The starting design is a nanobody (VHH) modelled against 4a-hydroxytetrahydrobiopterin dehydratase from a Flavobacteriaceae bacterium. All structures and binding effects here are computed estimates that would need to be confirmed by experiment. Residues are numbered sequentially along each chain, without an antibody numbering scheme.

Target sequence: MTLYTSNTYAIALEEAAEHWHWLNGALNAEFLFLDFKEAFAFMQQVANLAENHQHHPDWQNIYNKVQIRLHTHDQKAVTDLDIELAKSISALYEKLISAKI

Starting nanobody: QVQLQESGGGLVQAGGSLRLSCAASGNIYGVLFSGWYRQAPGKEREFVAGIEIFGFINYADSVKGRFTISRDNAKNTVYLQMNSLKPEDTAVYYCAVIALRSRRSLVLYLYWGQGTQVTVSS

Structure prediction before any mutation:
Amino acid sequence: MTLYTSNTYAIALEEAAEHWHWLNGALNAEFLFLDFKEAFAFMQQVANLAENHQHHPDWQNIYNKVQIRLHTHDQKAVTDLDIELAKSISALYEKLISAKI
Amino acid sequence: QVQLQESGGGLVQAGGSLRLSCAASGNIYGVLFSGWYRQAPGKEREFVAGIEIFGFINYADSVKGRFTISRDNAKNTVYLQMNSLKPEDTAVYYCAVIALRSRRSLVLYLYWGQGTQVTVSS
Repeated sequence: MTLYTSNTYAIALEEAAEHWHWLNGALNAEFLFLDFKEAFAFMQQVANLAENHQHHPDWQNIYNKVQIRLHTHDQKAVTDLDIELAKSISALYEKLISAKI
Repeated sequence: QVQLQESGGGLVQAGGSLRLSCAASGNIYGVLFSGWYRQAPGKEREFVAGIEIFGFINYADSVKGRFTISRDNAKNTVYLQMNSLKPEDTAVYYCAVIALRSRRSLVLYLYWGQGTQVTVSS
């Protein structure tokens, strides 16, 4: 299990690094939607990803925003589990909003 | 800069059909909403139909059952199929898109096309 730092997390995230930033020993992202029903639909899909990864976020929803915080509690660190889930969440978001427009 | 290009407008007899298309190009990261508005002379621009990224669709009451919005994700194109057209549908039809410009943006931008004229003769 690899432990990441504020200097190493972005390289590991690859293109997903544009969504995630380091804050207080965790990966943080904010995802924006048109309204509440779309934000909640996104959260349902993220819940499926979290179950598949067996790794779950600290997160909240405020109307059209979904805020997600990832860290590995028992390691008190960002690990491969956080990186892989972050990449999956970013890929999901990209598929949804990456209009060919 | 984002550019929206409508096509498919024209002159049609009442009861006829037209299909409008809207294609987007430019520096856009992601589209959250695609839709159609219209403006008749001397009137305000009004909502016609819209589709959101999870497929939620809304129609103005005046067009329900006659108009159908759809999206072809492979072509980055949104369509408005207009059936049973009435003279009251005569207007300039505008494509509208609400989008993000970057992965880091937390601001929604509203973009408009140039419009396409639809004229329904009685």

CDR2 lies against the target helix bearing Lys37, Glu38, Ala41 and Phe42. CDR1 reaches the target's last helix around Glu94 and Ile97, as well as its Phe33–Leu34 loop, while the framework meets its C-terminal Ile101. CDR3 covers target Leu32 and forms salt bridges to target Glu18 and Glu94. Each round makes substitutions in the nanobody and is compared with the parent sequence, the best design up to that point.

Round 1 is Ile28→Trp + Ile53→Phe + Phe56→Trp. Ile28 grazes target Ile101, Ile53 rests on target Phe33 with a backbone hydrogen bond to Glu38, and Phe56 lies over target Lys37 and Glu38. The variant is predicted to bind worse and is dropped. Phe53 reaches further, to target Leu96 and Ile97, but Trp56 loses its packing on target Glu38. The larger side chains may crowd the interface.

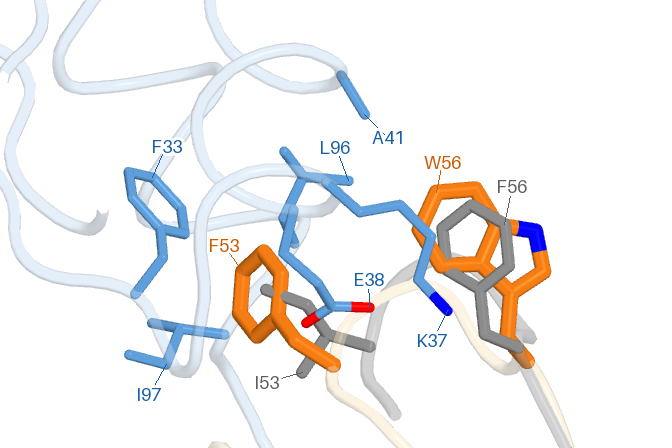
Ile53→Phe and Phe56→Trp near target Phe33, Lys37, Glu38 and Leu96, with old side chains gray, new ones orange and target residues blue. Only one of the repeated predictions is pictured each time, with dashes for its possible hydrogen bonds; the discussion ignores those that don't recur across predictions.

Round 2 tries Tyr29→His + Leu32→Val + Ile53→His. Tyr29 hydrogen-bonds to target His19 and Glu94, while Leu32 and Ile53 both touch target Phe33. Predicted affinity is far lower, so the parent sequence stays. No reliable binding pose emerges, which leaves the cause open, though weaker nonpolar cover of target Phe33 is plausible.

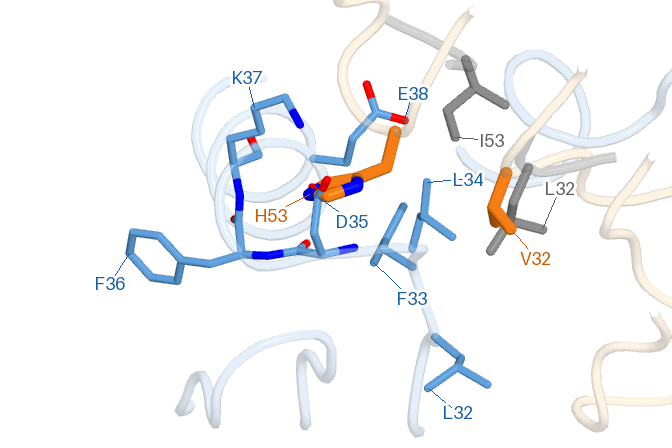
Ile53→His and Leu32→Val, overlaid on the parent's pose, near target Phe33, Leu34 and Glu38.

Round 3 combines Gly30→Trp + Phe33→Leu + Phe54→Ile. Gly30 is just within reach of target Ile97, Phe33 contacts target Leu34, and Phe54 sits among target Glu38, Ala41, Phe42 and Leu96. The calculation strongly disfavors the set, and it is discarded. Again the model cannot place the nanobody with confidence, so there are no new contacts to interpret.

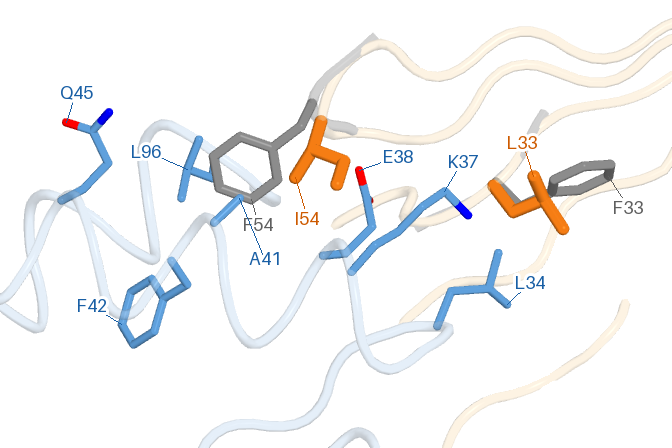
Phe54→Ile and Phe33→Leu, overlaid on the parent's pose, near target Leu34, Ala41, Phe42 and Leu96.

Round 4 makes Glu52→Gly + Ile53→Val + Ile98→Thr. Glu52 pairs with target Lys37 but also sits near the acidic Asp35 and Glu38. Ile53 touches target Phe33, and Ile98 target Leu34. The combination is predicted to boost binding and becomes the parent sequence. Val53 keeps the backbone bond to target Glu38 and now meets Leu96, while Gly52 and Thr98 make little contact. Relief of charge repulsion may outweigh the lost salt bridge, although no substitution is tested alone.

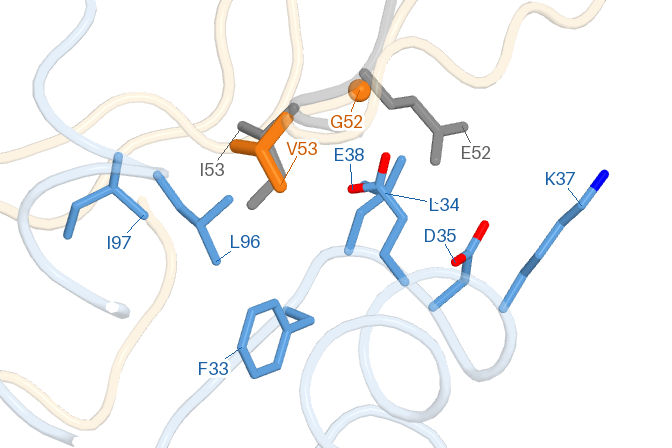
Ile53→Val and Glu52→Gly beside target Asp35, Lys37, Glu38 and Leu96.

Round 5 is Phe33→Trp + Gly55→Glu + Arg103→Lys + Arg104→Lys. Phe33 leans on target Leu34 and Gly55 skims target Glu38. In this parent, Arg103 forms salt bridges to target Glu15 and Glu94, and both arginines touch target Glu18. Predicted affinity is essentially unchanged, and the parent sequence is kept. Trp33 still meets target Leu34 and Lys103 pairs with target Glu18 and Glu94, so similar chemistry probably does a similar job.

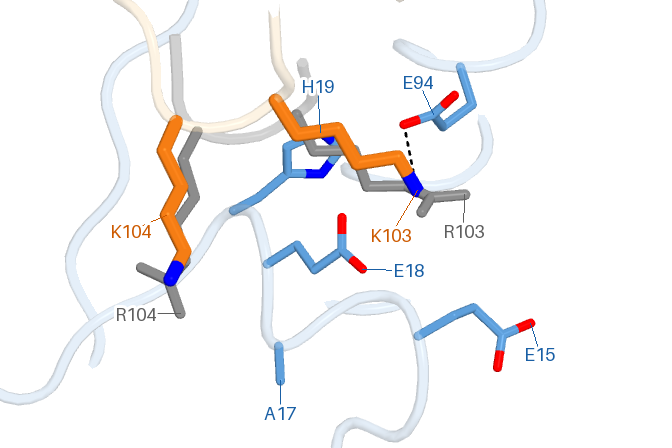
Arg103→Lys and Arg104→Lys facing target Glu15, Glu18 and Glu94.

Round 6 tests Phe33→Gly alone, at the CDR1 position whose ring lies on target Leu34. This design is predicted to bind far better and is carried forward. Gly33 hardly touches the target, but other contacts appear: binder Leu32 with target Leu32, the Phe56 backbone with target Glu38, and Asn58 with target Asp35. Arg103 gives up some packing. Removing the side chain probably lets the neighboring loops settle more closely, which would be worth more than the ring's own contact.

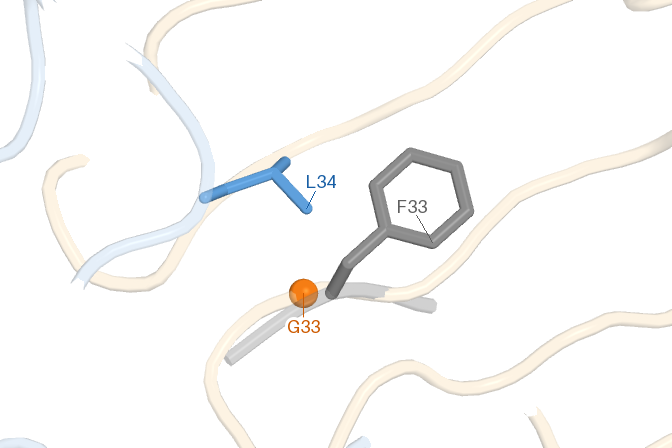
Phe33→Gly next to target Leu34.

Round 7 brings Tyr29→Phe + Ser34→Trp + Val53→Ile + Phe54→Leu. Tyr29 hydrogen-bonds to target Glu94, and Ser34 to the backbone of target Ile101. Val53 and Phe54 share target Leu96, with Phe54 extending to Gln45. These substitutions are expected to hurt and are not kept. Ile53 and Leu54 both pick up target Phe33, but Leu54 falls short of target Gln45. The hydrogen bonds from positions 29 and 34 vanish with their hydroxyls, a likely part of the cost.

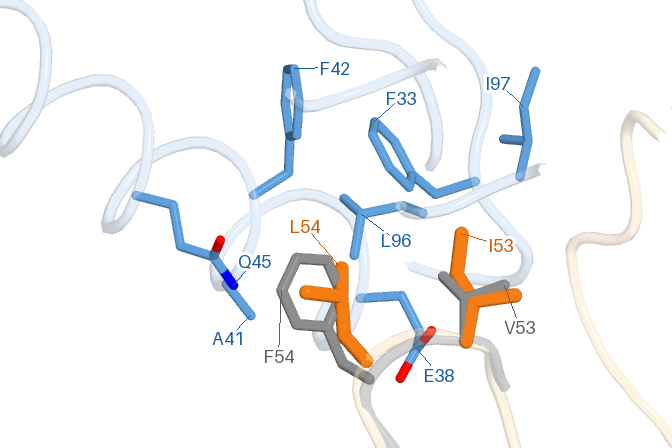
Phe54→Leu and Val53→Ile among target Phe33, Phe42, Gln45 and Leu96.

Round 8 tries Ser34→Gly + Phe56→Thr + Leu106→Asn. Ser34 bonds to target Ile101, Phe56 covers target Lys37, Glu38 and Ala41, and Leu106 lies against target Glu30. The set is predicted to diminish binding sharply and is set aside. Without a dependable pose, the effect of the missing hydroxyl cannot be separated from that of two more polar side chains.

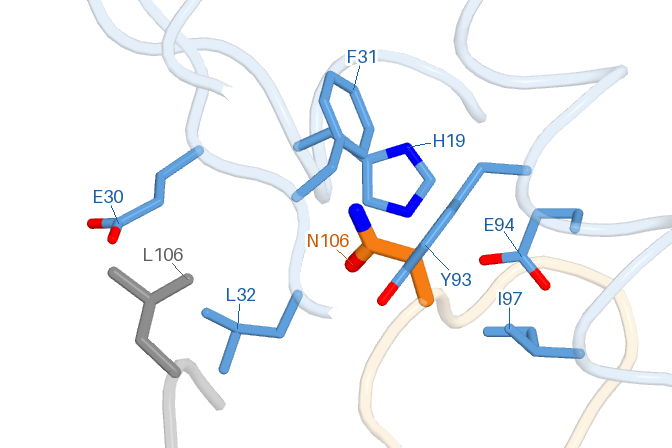
Leu106→Asn, overlaid on the parent's pose, near target Glu30, Phe31 and Leu32.

Round 9 is Tyr29→Phe + Gly30→Ala + Asn58→Ile + Leu100→Phe. Tyr29 and Asn58 hydrogen-bond to target Glu94 and Asp35 respectively, Gly30 brushes target Ile97, and Leu100 spans target Leu32 and Tyr93. Predicted affinity is much lower, leaving the parent sequence in place. Both hydrogen bonds go, and Phe100 holds only target Leu32. Leaving two target carboxylates without their polar partners is a likely penalty.

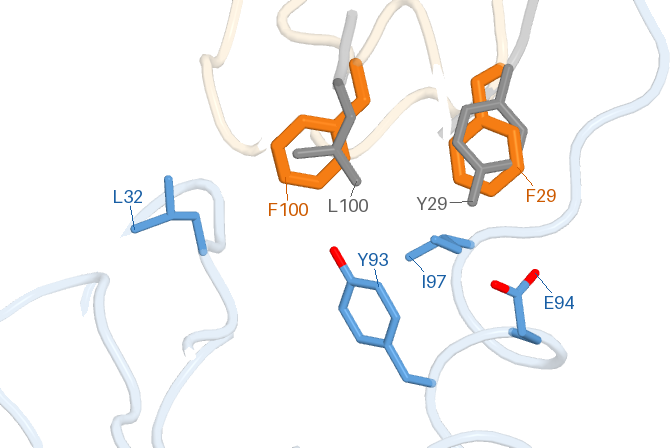
Leu100→Phe and Tyr29→Phe near target Leu32, Tyr93, Glu94 and Ile97.

Round 10 joins Gly30→Lys + Phe54→Tyr + Thr98→Ser + Leu100→Gly. Gly30 borders target Ile97 and Phe54 fills its patch around target Phe42. Thr98 rests on target Leu34 in this parent, and Leu100 on target Leu32 and Tyr93. The variant is strongly disfavored by the calculation and goes no further. Tyr54 adds a hydrogen bond to target Gln45 and Lys30 meets target Ile97, but CDR3 packing thins. Tyr29 also loses its bond to target Glu94, and Val31 its backbone bond to target Ile97, suggesting that CDR1 is displaced.

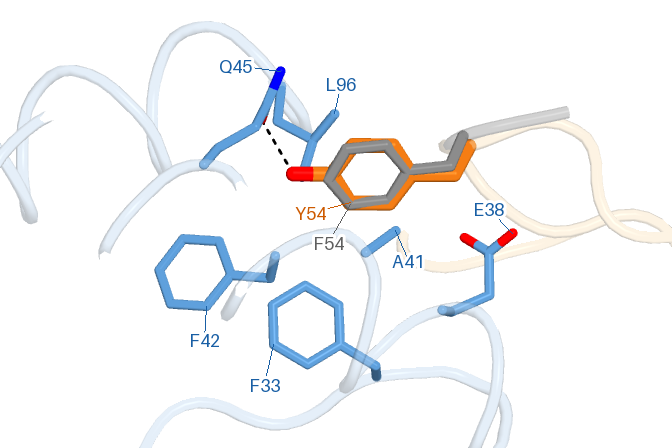
Phe54→Tyr among target Ala41, Phe42, Gln45 and Leu96.

Round 11 makes Val31→Ile + Ser34→Leu + Phe56→Arg + Arg103→Lys. Val31 and Ser34 both engage target Ile101, Phe56 lies along target Lys37, Glu38 and Ala41, and Arg103 touches target Glu18. The result is predicted to bind far worse and is dropped. Ile31 adds target Ala99, and Lys103 stays on target Glu18. Arg56 forms a salt bridge to target Glu38, but this apparently cannot repay the lost hydrogen bonds from Ser34, Asn58 and the backbone at position 56.

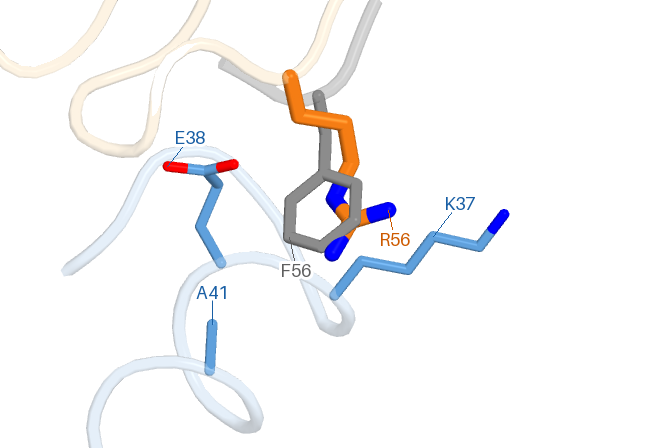
Phe56→Arg beside target Lys37, Glu38 and Ala41.

Round 12 tests Leu106→Pro, replacing a CDR3 side chain that touches target Glu30. The calculation shows no clear preference, so the parent sequence stands. Pro106 contacts target Leu32 instead, seemingly an even trade.

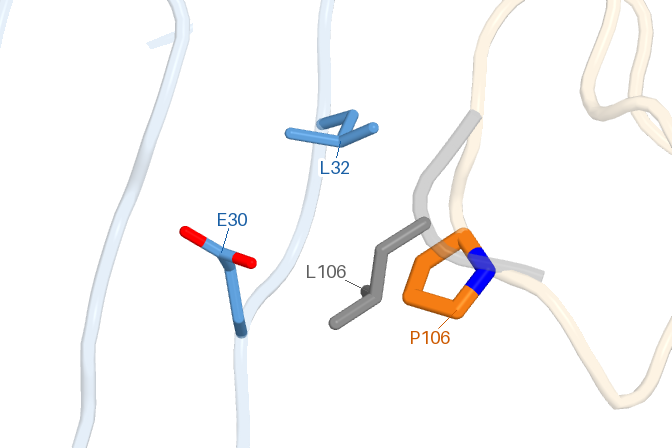
Leu106→Pro near target Glu30 and Leu32.

Round 13 is Gly30→Ala + Ser34→Arg + Ile51→Val + Thr98→Val. Gly30 sits at the edge of target Ile97 and Ser34 bonds to target Ile101. Thr98 contacts target Leu34, which Ile51 only grazes. Together the substitutions are expected to hurt, and none is retained. Ala30 presses on target Ile97 and the two valines change little, but Arg34 finds no stable partner. Val31 loses its backbone bond and Leu100 its packing, so added bulk in CDR1 may be disturbing the fit.

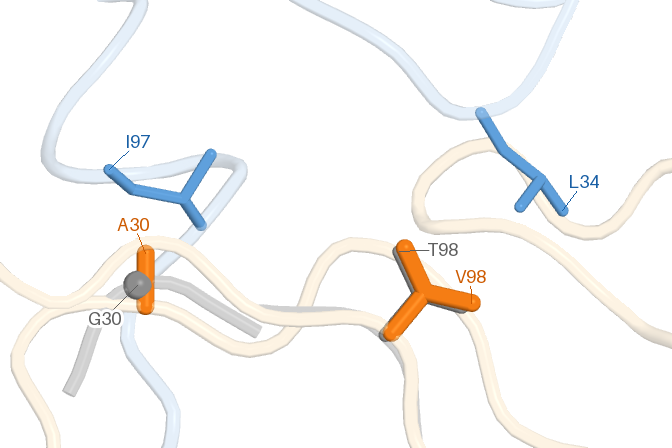
Gly30→Ala and Thr98→Val with target Ile97 and Leu34.

Round 14 tries Leu100→Val, shortening the side chain that bridges target Leu32 and Tyr93. Predicted affinity stays about level, and the parent sequence is unchanged. Val100 keeps only target Leu32, while Arg103 and Arg104 gain contacts with target His19 and Glu18. The Tyr93 contact therefore looks dispensable, or easily offset.

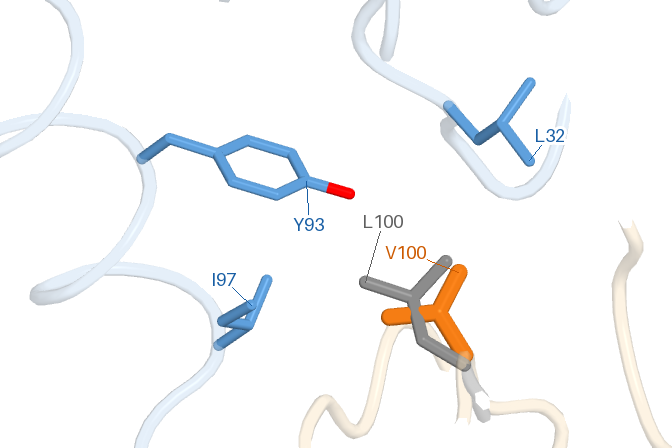
Leu100→Val near target Leu32, Tyr93 and Ile97.

Round 15 combines Ile28→Leu + Phe56→Ile + Ser102→Ile + Leu106→Pro. Ile28 brushes target Ile101, Phe56 covers target Lys37, Glu38 and Ala41, Ser102 has no lasting contact, and Leu106 meets target Glu30. The calculation favors this variant, which becomes the parent sequence. Ile56 keeps its packing on target Lys37 and Glu38 and its backbone bond, and Phe54 gains target Phe33. The other new side chains make little or no contact, and the backbone bond to target Ile97 passes from Val31 to Gly30. A compact nonpolar residue at 56 may help CDR2 seat, but the contacts do not clearly explain the gain.

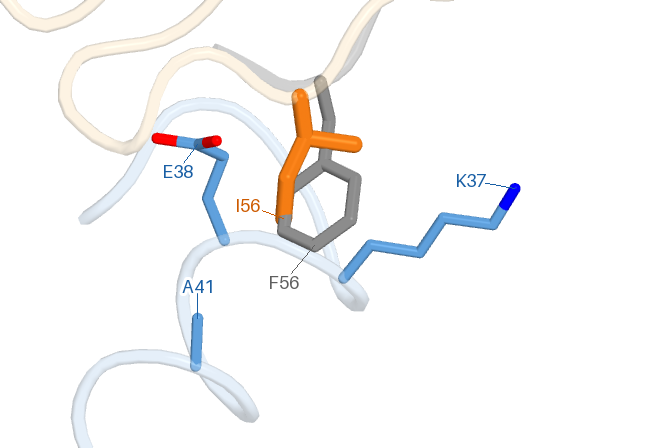
Phe56→Ile against target Lys37, Glu38 and Ala41.

Round 16 makes Leu28→Val + Phe54→Val + Leu108→Ser. Leu28 lightly touches target Ile97 and Ala99, Phe54 spans target Phe33, Glu38, Ala41, Phe42, Gln45 and Leu96, and Leu108 rests on target Leu32. The set is predicted to diminish binding greatly and is discarded. Val28 finds target Ile101, but Val54 no longer reaches target Phe42, Gln45 or Leu96, and Ser108 nearly lets go of target Leu32. Gly30 also loses its backbone bond. Reduced hydrophobic burial is the likeliest reason.

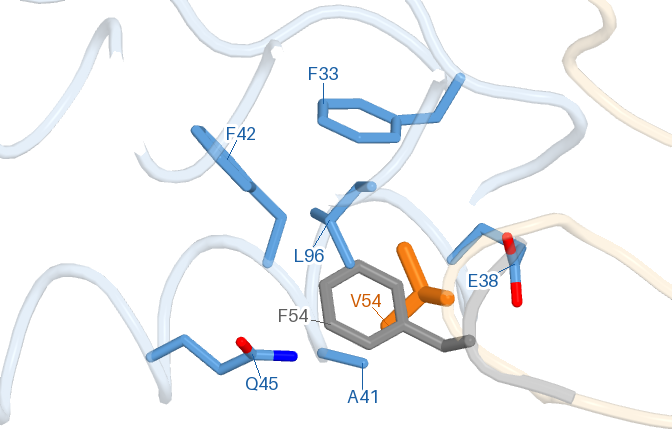
Phe54→Val with target Phe33, Ala41, Phe42, Gln45 and Leu96.

The best design comes from round 15. It has a confidently modelled interface and is predicted to bind far better than the start. It carries Ile28→Leu + Phe33→Gly + Glu52→Gly + Ile53→Val + Phe56→Ile + Ile98→Thr + Ser102→Ile + Leu106→Pro.

Final nanobody: QVQLQESGGGLVQAGGSLRLSCAASGNLYGVLGSGWYRQAPGKEREFVAGIGVFGIINYADSVKGRFTISRDNAKNTVYLQMNSLKPEDTAVYYCAVTALRIRRSPVLYLYWGQGTQVTVSS

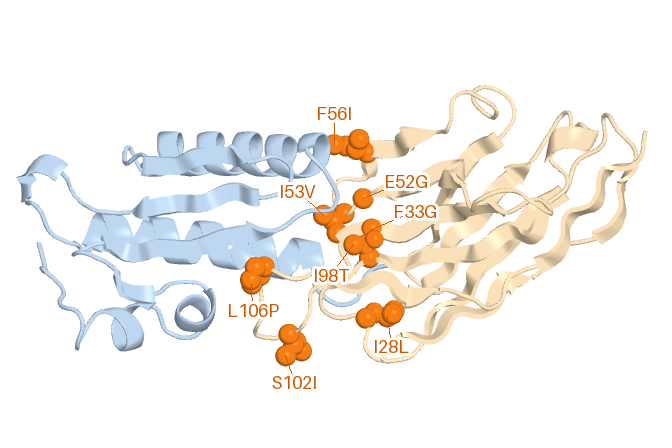
The whole final complex, with the target pale blue, the nanobody pale orange and side chains that differ from the start as orange spheres.

Against this target, the predictions favor a CDR2 that fits closely around target Glu38. Binder Phe54 fills the largely nonpolar patch by target Phe42 and Leu96, flanked by the compact Val53 and Ile56, and all three bond to target Glu38 through their backbones. Binder Leu32, Leu100 and Leu108 cover target Leu32, with valine tolerated at 100. Polar partners serve the target's acids: Tyr29 for Glu94, Asn58 for Asp35 and a basic residue at 103 for Glu18. Binder Val31, Ser34 and framework residues, including Arg71 and Asn73, hold the target's terminal Ile101.

The calculation also favors leaving room. Glycine at binder position 33 is the one isolated substitution with a predicted gain, and glycine at 52 removes an acid from beside target Asp35 and Glu38. Every variant that replaces binder Tyr29, Gly30, Ser34 or Phe54 is disfavored, though always alongside other substitutions. On that evidence, the predictions argue against removing those hydroxyls, adding bulk at 30, 34 or 53, shrinking the ring at 54, or giving up existing hydrogen bonds for a new salt bridge.